Target, an Lrp/AsnC family transcriptional regulator from the TACK group: MRGRGLLNACILIKTTPLQTESVLEKTAKLKGVRKAFVVYGRFDMIAFAETDDYPGIRALTGTINAIEGVRSTETLVEA

Starting binder, an antibody Fv: VH: QVQLVQSGAEVKKPGASVKVSCKASGYTFTDNFIHWVRQAPGQGLEWMGYIMPNSGYTKYHQNFKDRVTMTRDTSISTAYMELSRLRSDDTAVYYCARDDDDIPALYLFAYWGQGTTVTVSS VL: DIVMSQSPSSLSASVGDRVTITCKSSQSLYESDYGANLLAWYQQKPGKSPKLLIYWADTRYSGVPDRFSGSGSGTDFTLTISSLQPEDFATYYCQQTQKGSTFGQGTKLEIK

A model of the two together, with the target as the first chain:
Amino acid sequence: MRGRGLLNACILIKTTPLQTESVLEKTAKLKGVRKAFVVYGRFDMIAFAETDDYPGIRALTGTINAIEGVRSTETLVEA
Amino acid sequence: QVQLVQSGAEVKKPGASVKVSCKASGYTFTDNFIHWVRQAPGQGLEWMGYIMPNSGYTKYHQNFKDRVTMTRDTSISTAYMELSRLRSDDTAVYYCARDDDDIPALYLFAYWGQGTTVTVSS
Amino acid sequence: DIVMSQSPSSLSASVGDRVTITCKSSQSLYESDYGANLLAWYQQKPGKSPKLLIYWADTRYSGVPDRFSGSGSGTDFTLTISSLQPEDFATYYCQQTQKGSTFGQGTKLEIK
Repeated sequence: MRGRGLLNACILIKTTPLQTESVLEKTAKLKGVRKAFVVYGRFDMIAFAETDDYPGIRALTGTINAIEGVRSTETLVEA
Repeated sequence: QVQLVQSGAEVKKPGASVKVSCKASGYTFTDNFIHWVRQAPGQGLEWMGYIMPNSGYTKYHQNFKDRVTMTRDTSISTAYMELSRLRSDDTAVYYCARDDDDIPALYLFAYWGQGTTVTVSS
Repeated sequence: DIVMSQSPSSLSASVGDRVTITCKSSQSLYESDYGANLLAWYQQKPGKSPKLLIYWADTRYSGVPDRFSGSGSGTDFTLTISSLQPEDFATYYCQQTQKGSTFGQGTKLEIK
């Protein structure tokens, strides 16, 4: 169930080039991820996330970082 | 409550193209991938590819990569699959399908359209 | 592609019988991120769309009768119908979901 009273974040993802699609497929199915996009630029993907609180965002970011093919992430949390 | 309703049967000649539509209802269309799967008469199921409706990003199986185009129109919650340069062995029922939100598995097709019969004959 | 092979291609059985259908993959379907084997089973009746029965090798999809069960791991998988009902005569497909999607060729279950 997508949450209520929620914290929004944008997670910017760098992947290895050949694994962007695999990372997209896995990220898109994670709890708390509303959408994920392949993008052009300094990052390869953006995930829009919605969780109950900041620890939820930190846990989700940690899960994304552990996906094979993820090189790094930067997380921007709603103020 | 989730429904995928496809366009009607098509009869085509070799060399033509066909565009099958899949109208989604009962959920937020941009939240889920739409997959296309076909089934030739008396044959099994063959996954063709998917589209992410929110971005338009597509992945095609190698067997179709040169002839298939998957698109969508988010304003009417509809996905499309166009197959070009048709030949007789493209005669099949074409399905659209969607995953289940509650299972972290993109390729588990919990919801299916009713199928669209495409017949390619000379 | 991961190749999926089903056995048998067809079988005849009577209402009340126990039926088993096997599926073999050309490589292991175990996925450590999920702690599961990424194999599914579908049922399809003539003129109808497929229905998801089992996912992750052994987990019954919502609404599927408990006479359907899945088992196996790695490359070898089995669908079992413990007491065949008249509505169970159909074609059954396995599917790997580890790398894209590939279906087995199907097993047609006919009434004897």

The site spans a target helix bearing Glu21, Leu24, Glu25, Lys26 and Ala28, the loop residue Lys29, and a strand running from Lys35 to Val38. Binder residues are marked HC (heavy chain) or LC (light chain), target residues are unmarked, and numbering is sequential along each chain. Structures and outcomes alike are computed: each verdict comes from scoring a predicted interface, not from an assay.

Problem: How does HC F33L compare with the starting design, the first incumbent?

Solution: It is far inferior by the score. HC Phe33 rests against Ala28, whereas the mutant cannot be placed reliably on the target. A broad ring may cover the small alanine better than leucine can.

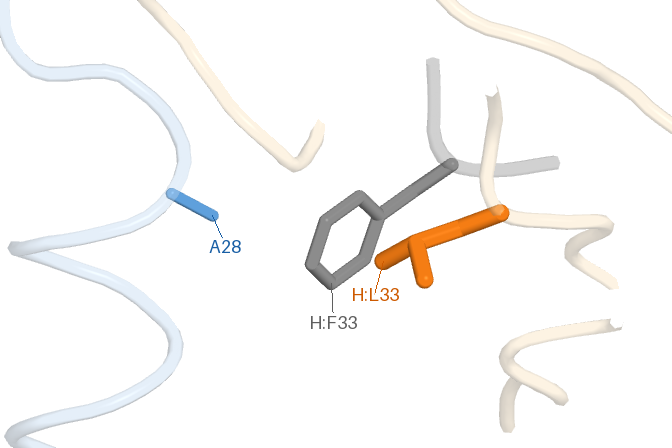
HC F33L beside Ala28, with the old side chain gray, the new one orange and the target blue. Here and below, any dashes link polar atoms that lie close in one sampled model; the discussion ignores those that don't recur across predictions.

Problem: What does HC Y107H do?

Solution: The edit is predicted to diminish binding sharply. HC Tyr107 lies against Glu25 and hydrogen-bonds to it; with histidine, the complex is uncertain. The shorter side chain probably cannot reach the carboxylate as the tyrosine hydroxyl does.

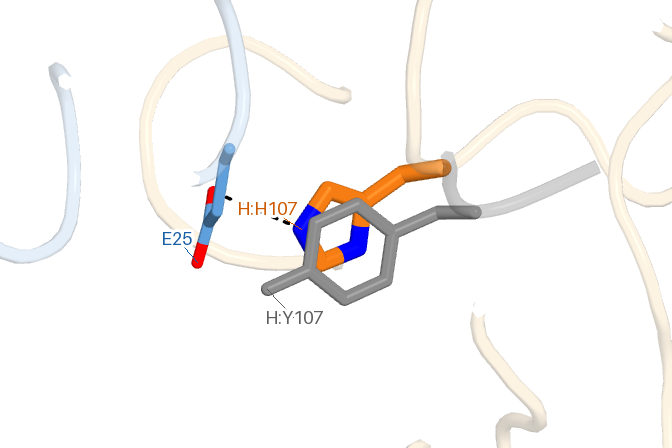
HC Y107H with Glu25.

Problem: How does HC S55T fare?

Solution: By the score, it is far inferior. HC Ser55 touches Phe37, and threonine yields no dependable binding geometry. Branching next to the backbone may fit poorly here, though the contacts do not explain so large an effect.

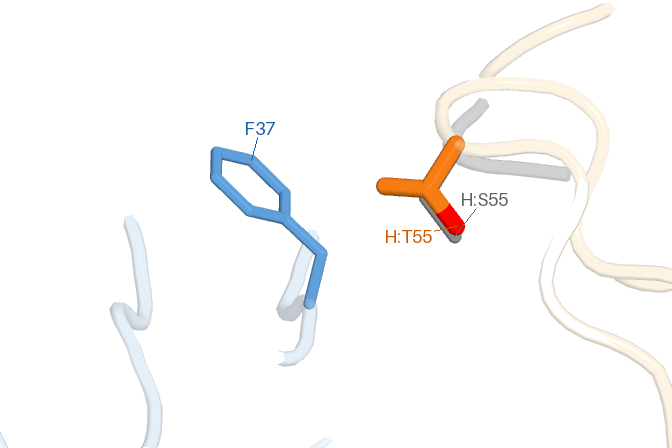
HC S55T next to Phe37.

Problem: What follows from HC K59N?

Solution: Predicted binding diminishes greatly. HC Lys59 forms salt bridges with Glu21 and Glu25. Asparagine is short and neutral, so lost charge pairing plausibly explains why this mutant has no convincing placement.

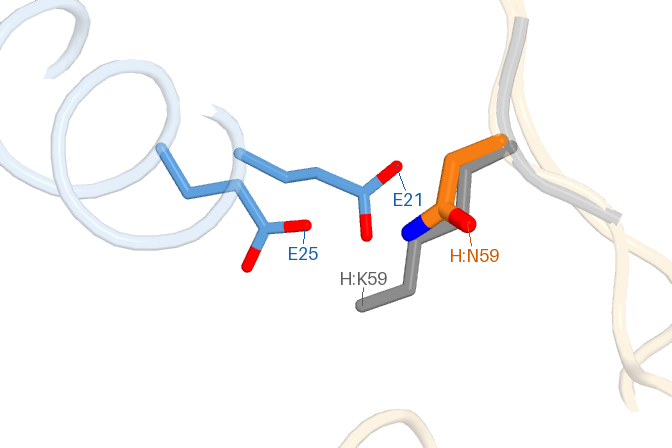
HC K59N overlaid on the incumbent's pose, with Glu21 and Glu25.

Problem: Where does HC M52N/L108V rank?

Solution: It scores far below the incumbent. HC Met52 nestles against Leu24, while HC Leu108 has no lasting contact with the target. The mutant's position is unresolved. Losing the hydrophobic contact is a reasonable suspicion, but this pair cannot separate the edits.

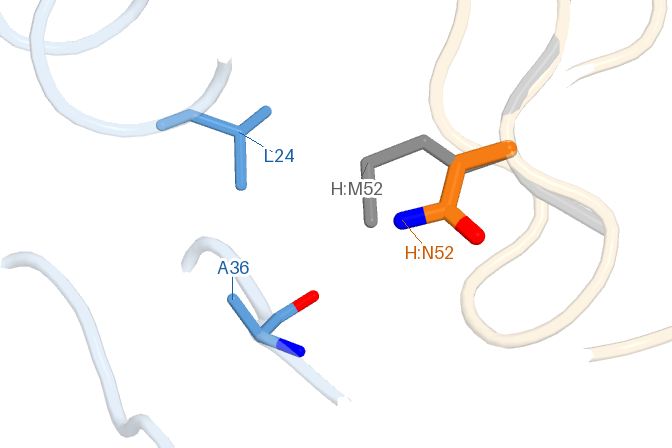
HC M52N superimposed on the incumbent's pose, near Leu24 and Ala36.

Problem: What is the effect of HC L106Y?

Solution: It is expected to diminish binding severely. HC Leu106 fits against Glu25 and Lys29, and the tyrosine mutant lacks a trustworthy pose. The ring may be too bulky for that space.

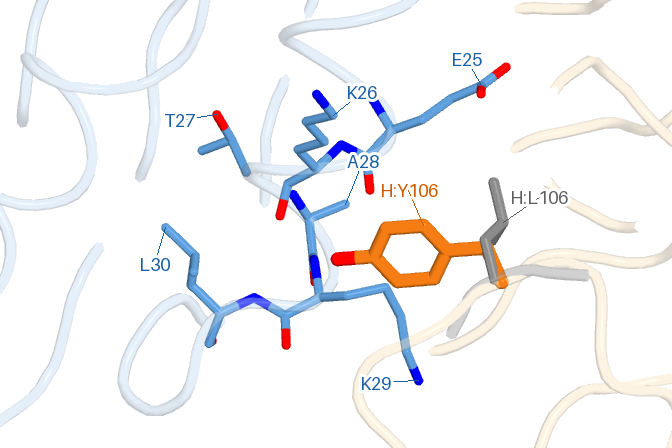
HC L106Y laid onto the incumbent's pose, along target residues Glu25 to Leu30.

Problem: How does HC S55Q compare?

Solution: It is far superior by the score and becomes the incumbent. HC Gln55 keeps serine's contact with Phe37, reaches Val38 and hydrogen-bonds to its backbone. Neighboring HC Asn54 also gains a hydrogen bond to the Ala36 backbone. A longer side chain ending in an amide seems well suited to the strand's available backbone groups.

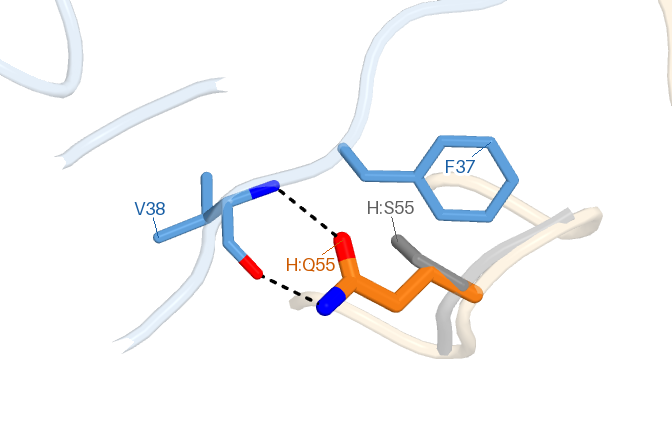
HC S55Q with Phe37 and Val38.

Problem: What happens with HC Y57N/LC Y34D?

Solution: The pair is predicted to diminish binding greatly. HC Tyr57 hydrogen-bonds to Glu21 and lies across Glu21, Leu24 and Val38, while LC Tyr34 leans on Lys26. With both rings gone, no reliable complex emerges, and either edit could be responsible.

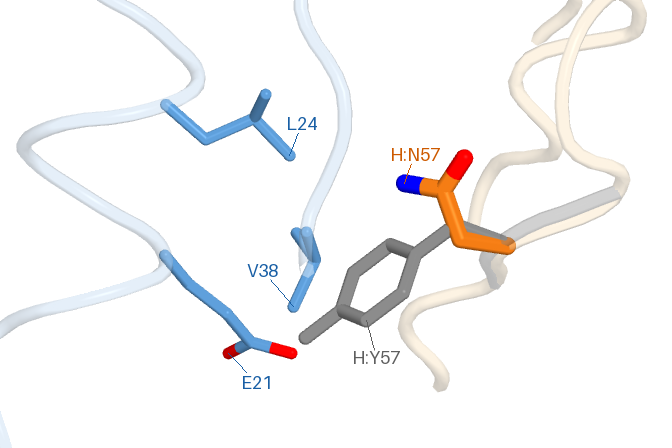
HC Y57N overlaid on the incumbent's pose, with Glu21, Leu24 and Val38.

Problem: How does HC Q55L/D99Y perform?

Solution: This mutant is far inferior by the score, and its placement is uncertain. Leucine cannot reproduce the side-chain hydrogen bond from HC Gln55 to the Val38 backbone, and tyrosine cannot replace the salt bridge from HC Asp99 to Lys29. Either loss, or both, may matter.

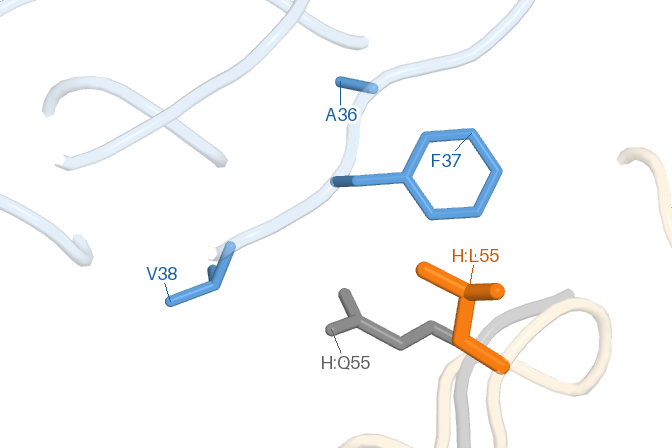
HC Q55L superimposed on the incumbent's pose, beside Ala36, Phe37 and Val38.

Problem: What does HC M52N do alone?

Solution: Predicted binding falls steeply. HC Met52 covers Leu24 in the incumbent, whereas the mutant finds no clear pose. A small polar amide is presumably a poor partner for leucine. This edit could therefore account for the HC M52N/L108V result, although HC L108V remains untested alone.

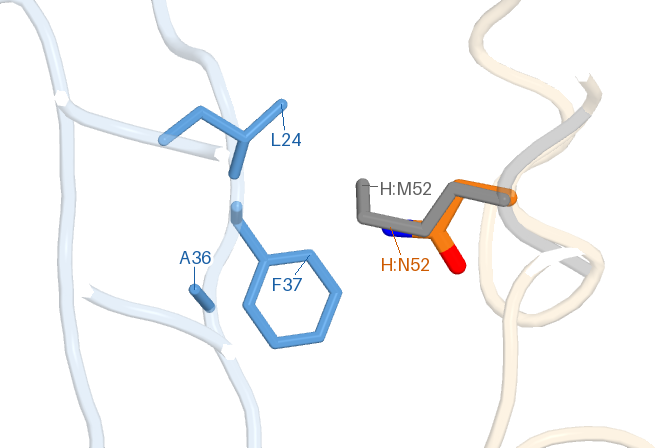
HC M52N laid onto the incumbent's pose, with Leu24, Ala36 and Phe37.

Problem: Where does HC P104E/L106D stand?

Solution: The score marks it as far inferior. HC Pro104 only grazes Lys29, and HC Leu106 meets both Glu25 and Lys29; the mutant's contacts cannot be read with confidence. Although acids might pair with the lysine, repulsion from Glu25, lost nonpolar contact or a loop loosened without proline could outweigh that.

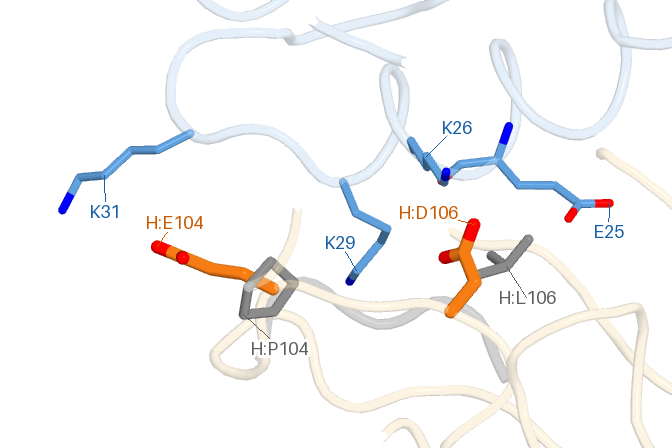
HC P104E/L106D overlaid on the incumbent's pose, with Glu25, Lys26, Lys29 and Lys31.

Problem: What does LC Y34D do alone?

Solution: The score is essentially unchanged, and the incumbent stays. LC Tyr34 touches Lys26, whereas the aspartate makes no persistent target contact; elsewhere, HC Asp99 settles against Lys29. The ring appears dispensable, which points to HC Y57N as the likely cause of the drop with HC Y57N/LC Y34D.

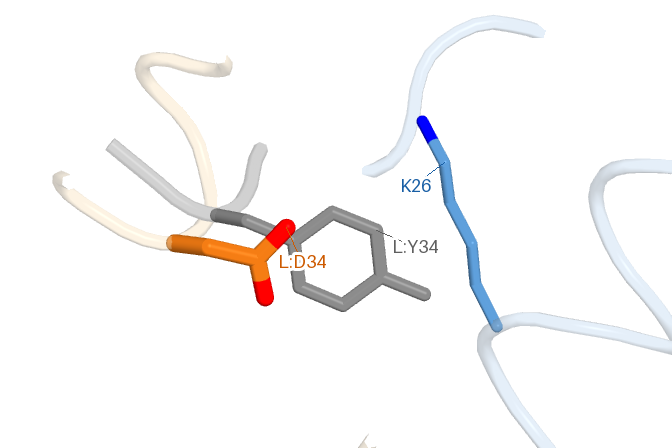
LC Y34D near Lys26.

Problem: How does HC N54V/L106I fare?

Solution: It is predicted to boost binding, and both edits join HC S55Q in the incumbent. HC Val54 trades asparagine's hydrogen bond to the Ala36 backbone for packing against Lys35 and Phe37. HC Ile106 retains leucine's contacts with Glu25 and Lys29. Meanwhile LC Asp33 gains contact with Ile67, and HC Ile103 loses its backbone hydrogen bond to Lys29. Better coverage of the strand may explain the gain, but neither edit is isolated.

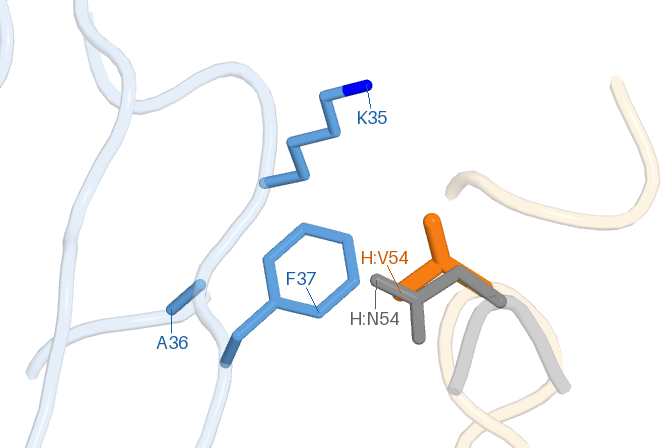
HC N54V beside Lys35, Ala36 and Phe37.

Problem: What comes of HC V54W/LC E31D?

Solution: The mutant is superior by the score, and both edits carry forward. HC Trp54 keeps valine's packing against Lys35 and Phe37 and restores the hydrogen bond to the Ala36 backbone, as an indole offers both a broad face and an NH donor. LC Asp31 preserves the salt bridge to Lys26 without glutamate's close approach to the like-charged Glu68.

Lys35 also gains a backbone hydrogen bond with HC Thr30 and a salt bridge with HC Asp31. HC Ile103 regains its bond to Lys29, while HC Tyr57 loses touch with Leu24. Fuller engagement of the strand and reduced repulsion may both contribute.

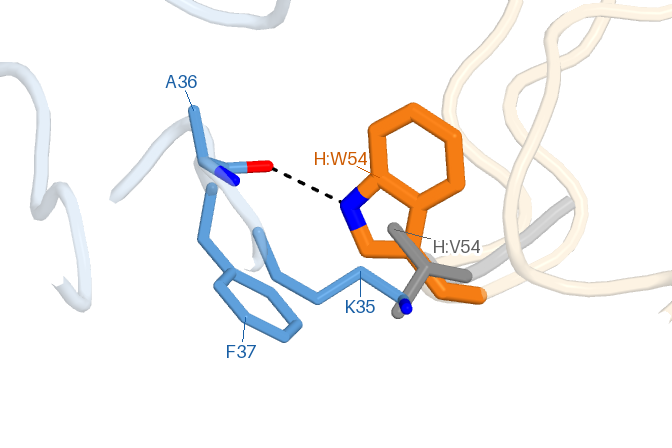
HC V54W with Lys35, Ala36 and Phe37.

Problem: How does HC W54N/LC Y34T compare?

Solution: It is predicted to diminish binding greatly, so the incumbent stays. HC Asn54 keeps the bond to the Ala36 backbone but gives up packing against Lys35 and Phe37, and LC Thr34 loses tyrosine's contact with Lys26. The links from HC Thr30 and HC Asp31 to Lys35 disappear, as does the packing of HC Asp99 against Lys29, although HC Tyr57 meets Leu24 again. Since LC Y34D is tolerated in an earlier incumbent, removing the tryptophan is the likelier cause.

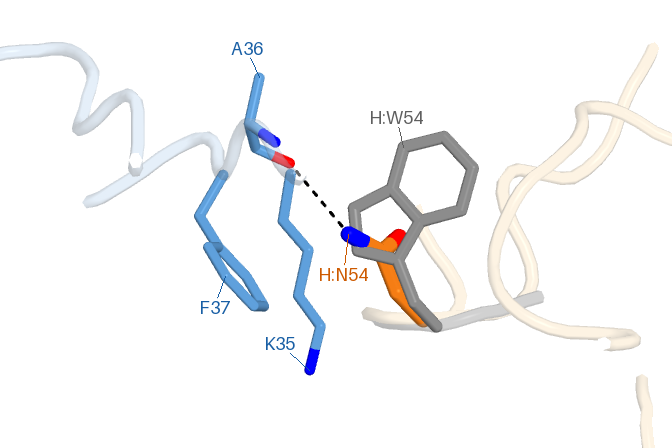
HC W54N near Lys35, Ala36 and Phe37.

The best design overall, far superior to the start by the score and with a confidently predicted interface, carries HC N54W/S55Q/L106I and LC E31D: VH: QVQLVQSGAEVKKPGASVKVSCKASGYTFTDNFIHWVRQAPGQGLEWMGYIMPWQGYTKYHQNFKDRVTMTRDTSISTAYMELSRLRSDDTAVYYCARDDDDIPAIYLFAYWGQGTTVTVSS VL: DIVMSQSPSSLSASVGDRVTITCKSSQSLYDSDYGANLLAWYQQKPGKSPKLLIYWADTRYSGVPDRFSGSGSGTDFTLTISSLQPEDFATYYCQQTQKGSTFGQGTKLEIK

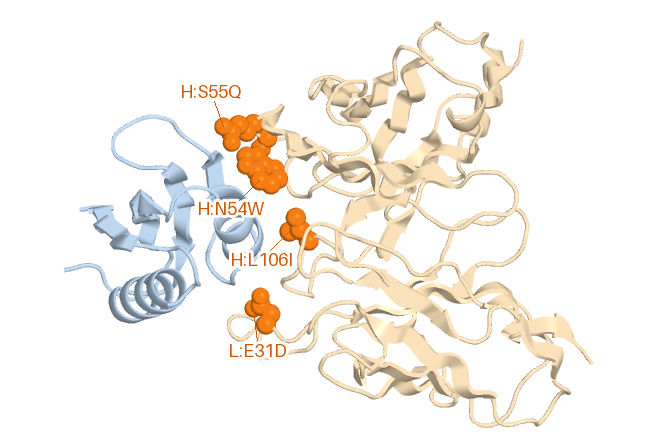
The final complex, with the target pale blue, the binder pale orange and side chains that differ from the start as orange spheres.

Along the target strand, the predictions favor side chains that both pack and hydrogen-bond to the backbone: HC Trp54 at Lys35, Ala36 and Phe37, and HC Gln55 at Phe37 and Val38. Only the glutamine's benefit is shown by a single edit.

On the helix, they favor hydrophobic HC Phe33 and HC Met52 over Ala28 and Leu24, with HC Tyr107, positively charged HC Lys59 and probably HC Tyr57 facing Glu21 and Glu25. HC position 106 suits a medium aliphatic residue, either leucine or isoleucine. Acids meet the target's lysines in the modelled complex: HC Asp99 at Lys29, HC Asp31 at Lys35, and LC Asp31 and LC Asp33 at Lys26. LC position 34 appears more forgiving.

The predictions disfavor the smaller replacements tried at HC positions 33, 52, 59 and 107, threonine at HC 55 and tyrosine at HC 106. With less certainty, paired edits also argue against asparagine at HC 54 or HC 57, and against placing acids at HC 104 and HC 106 together.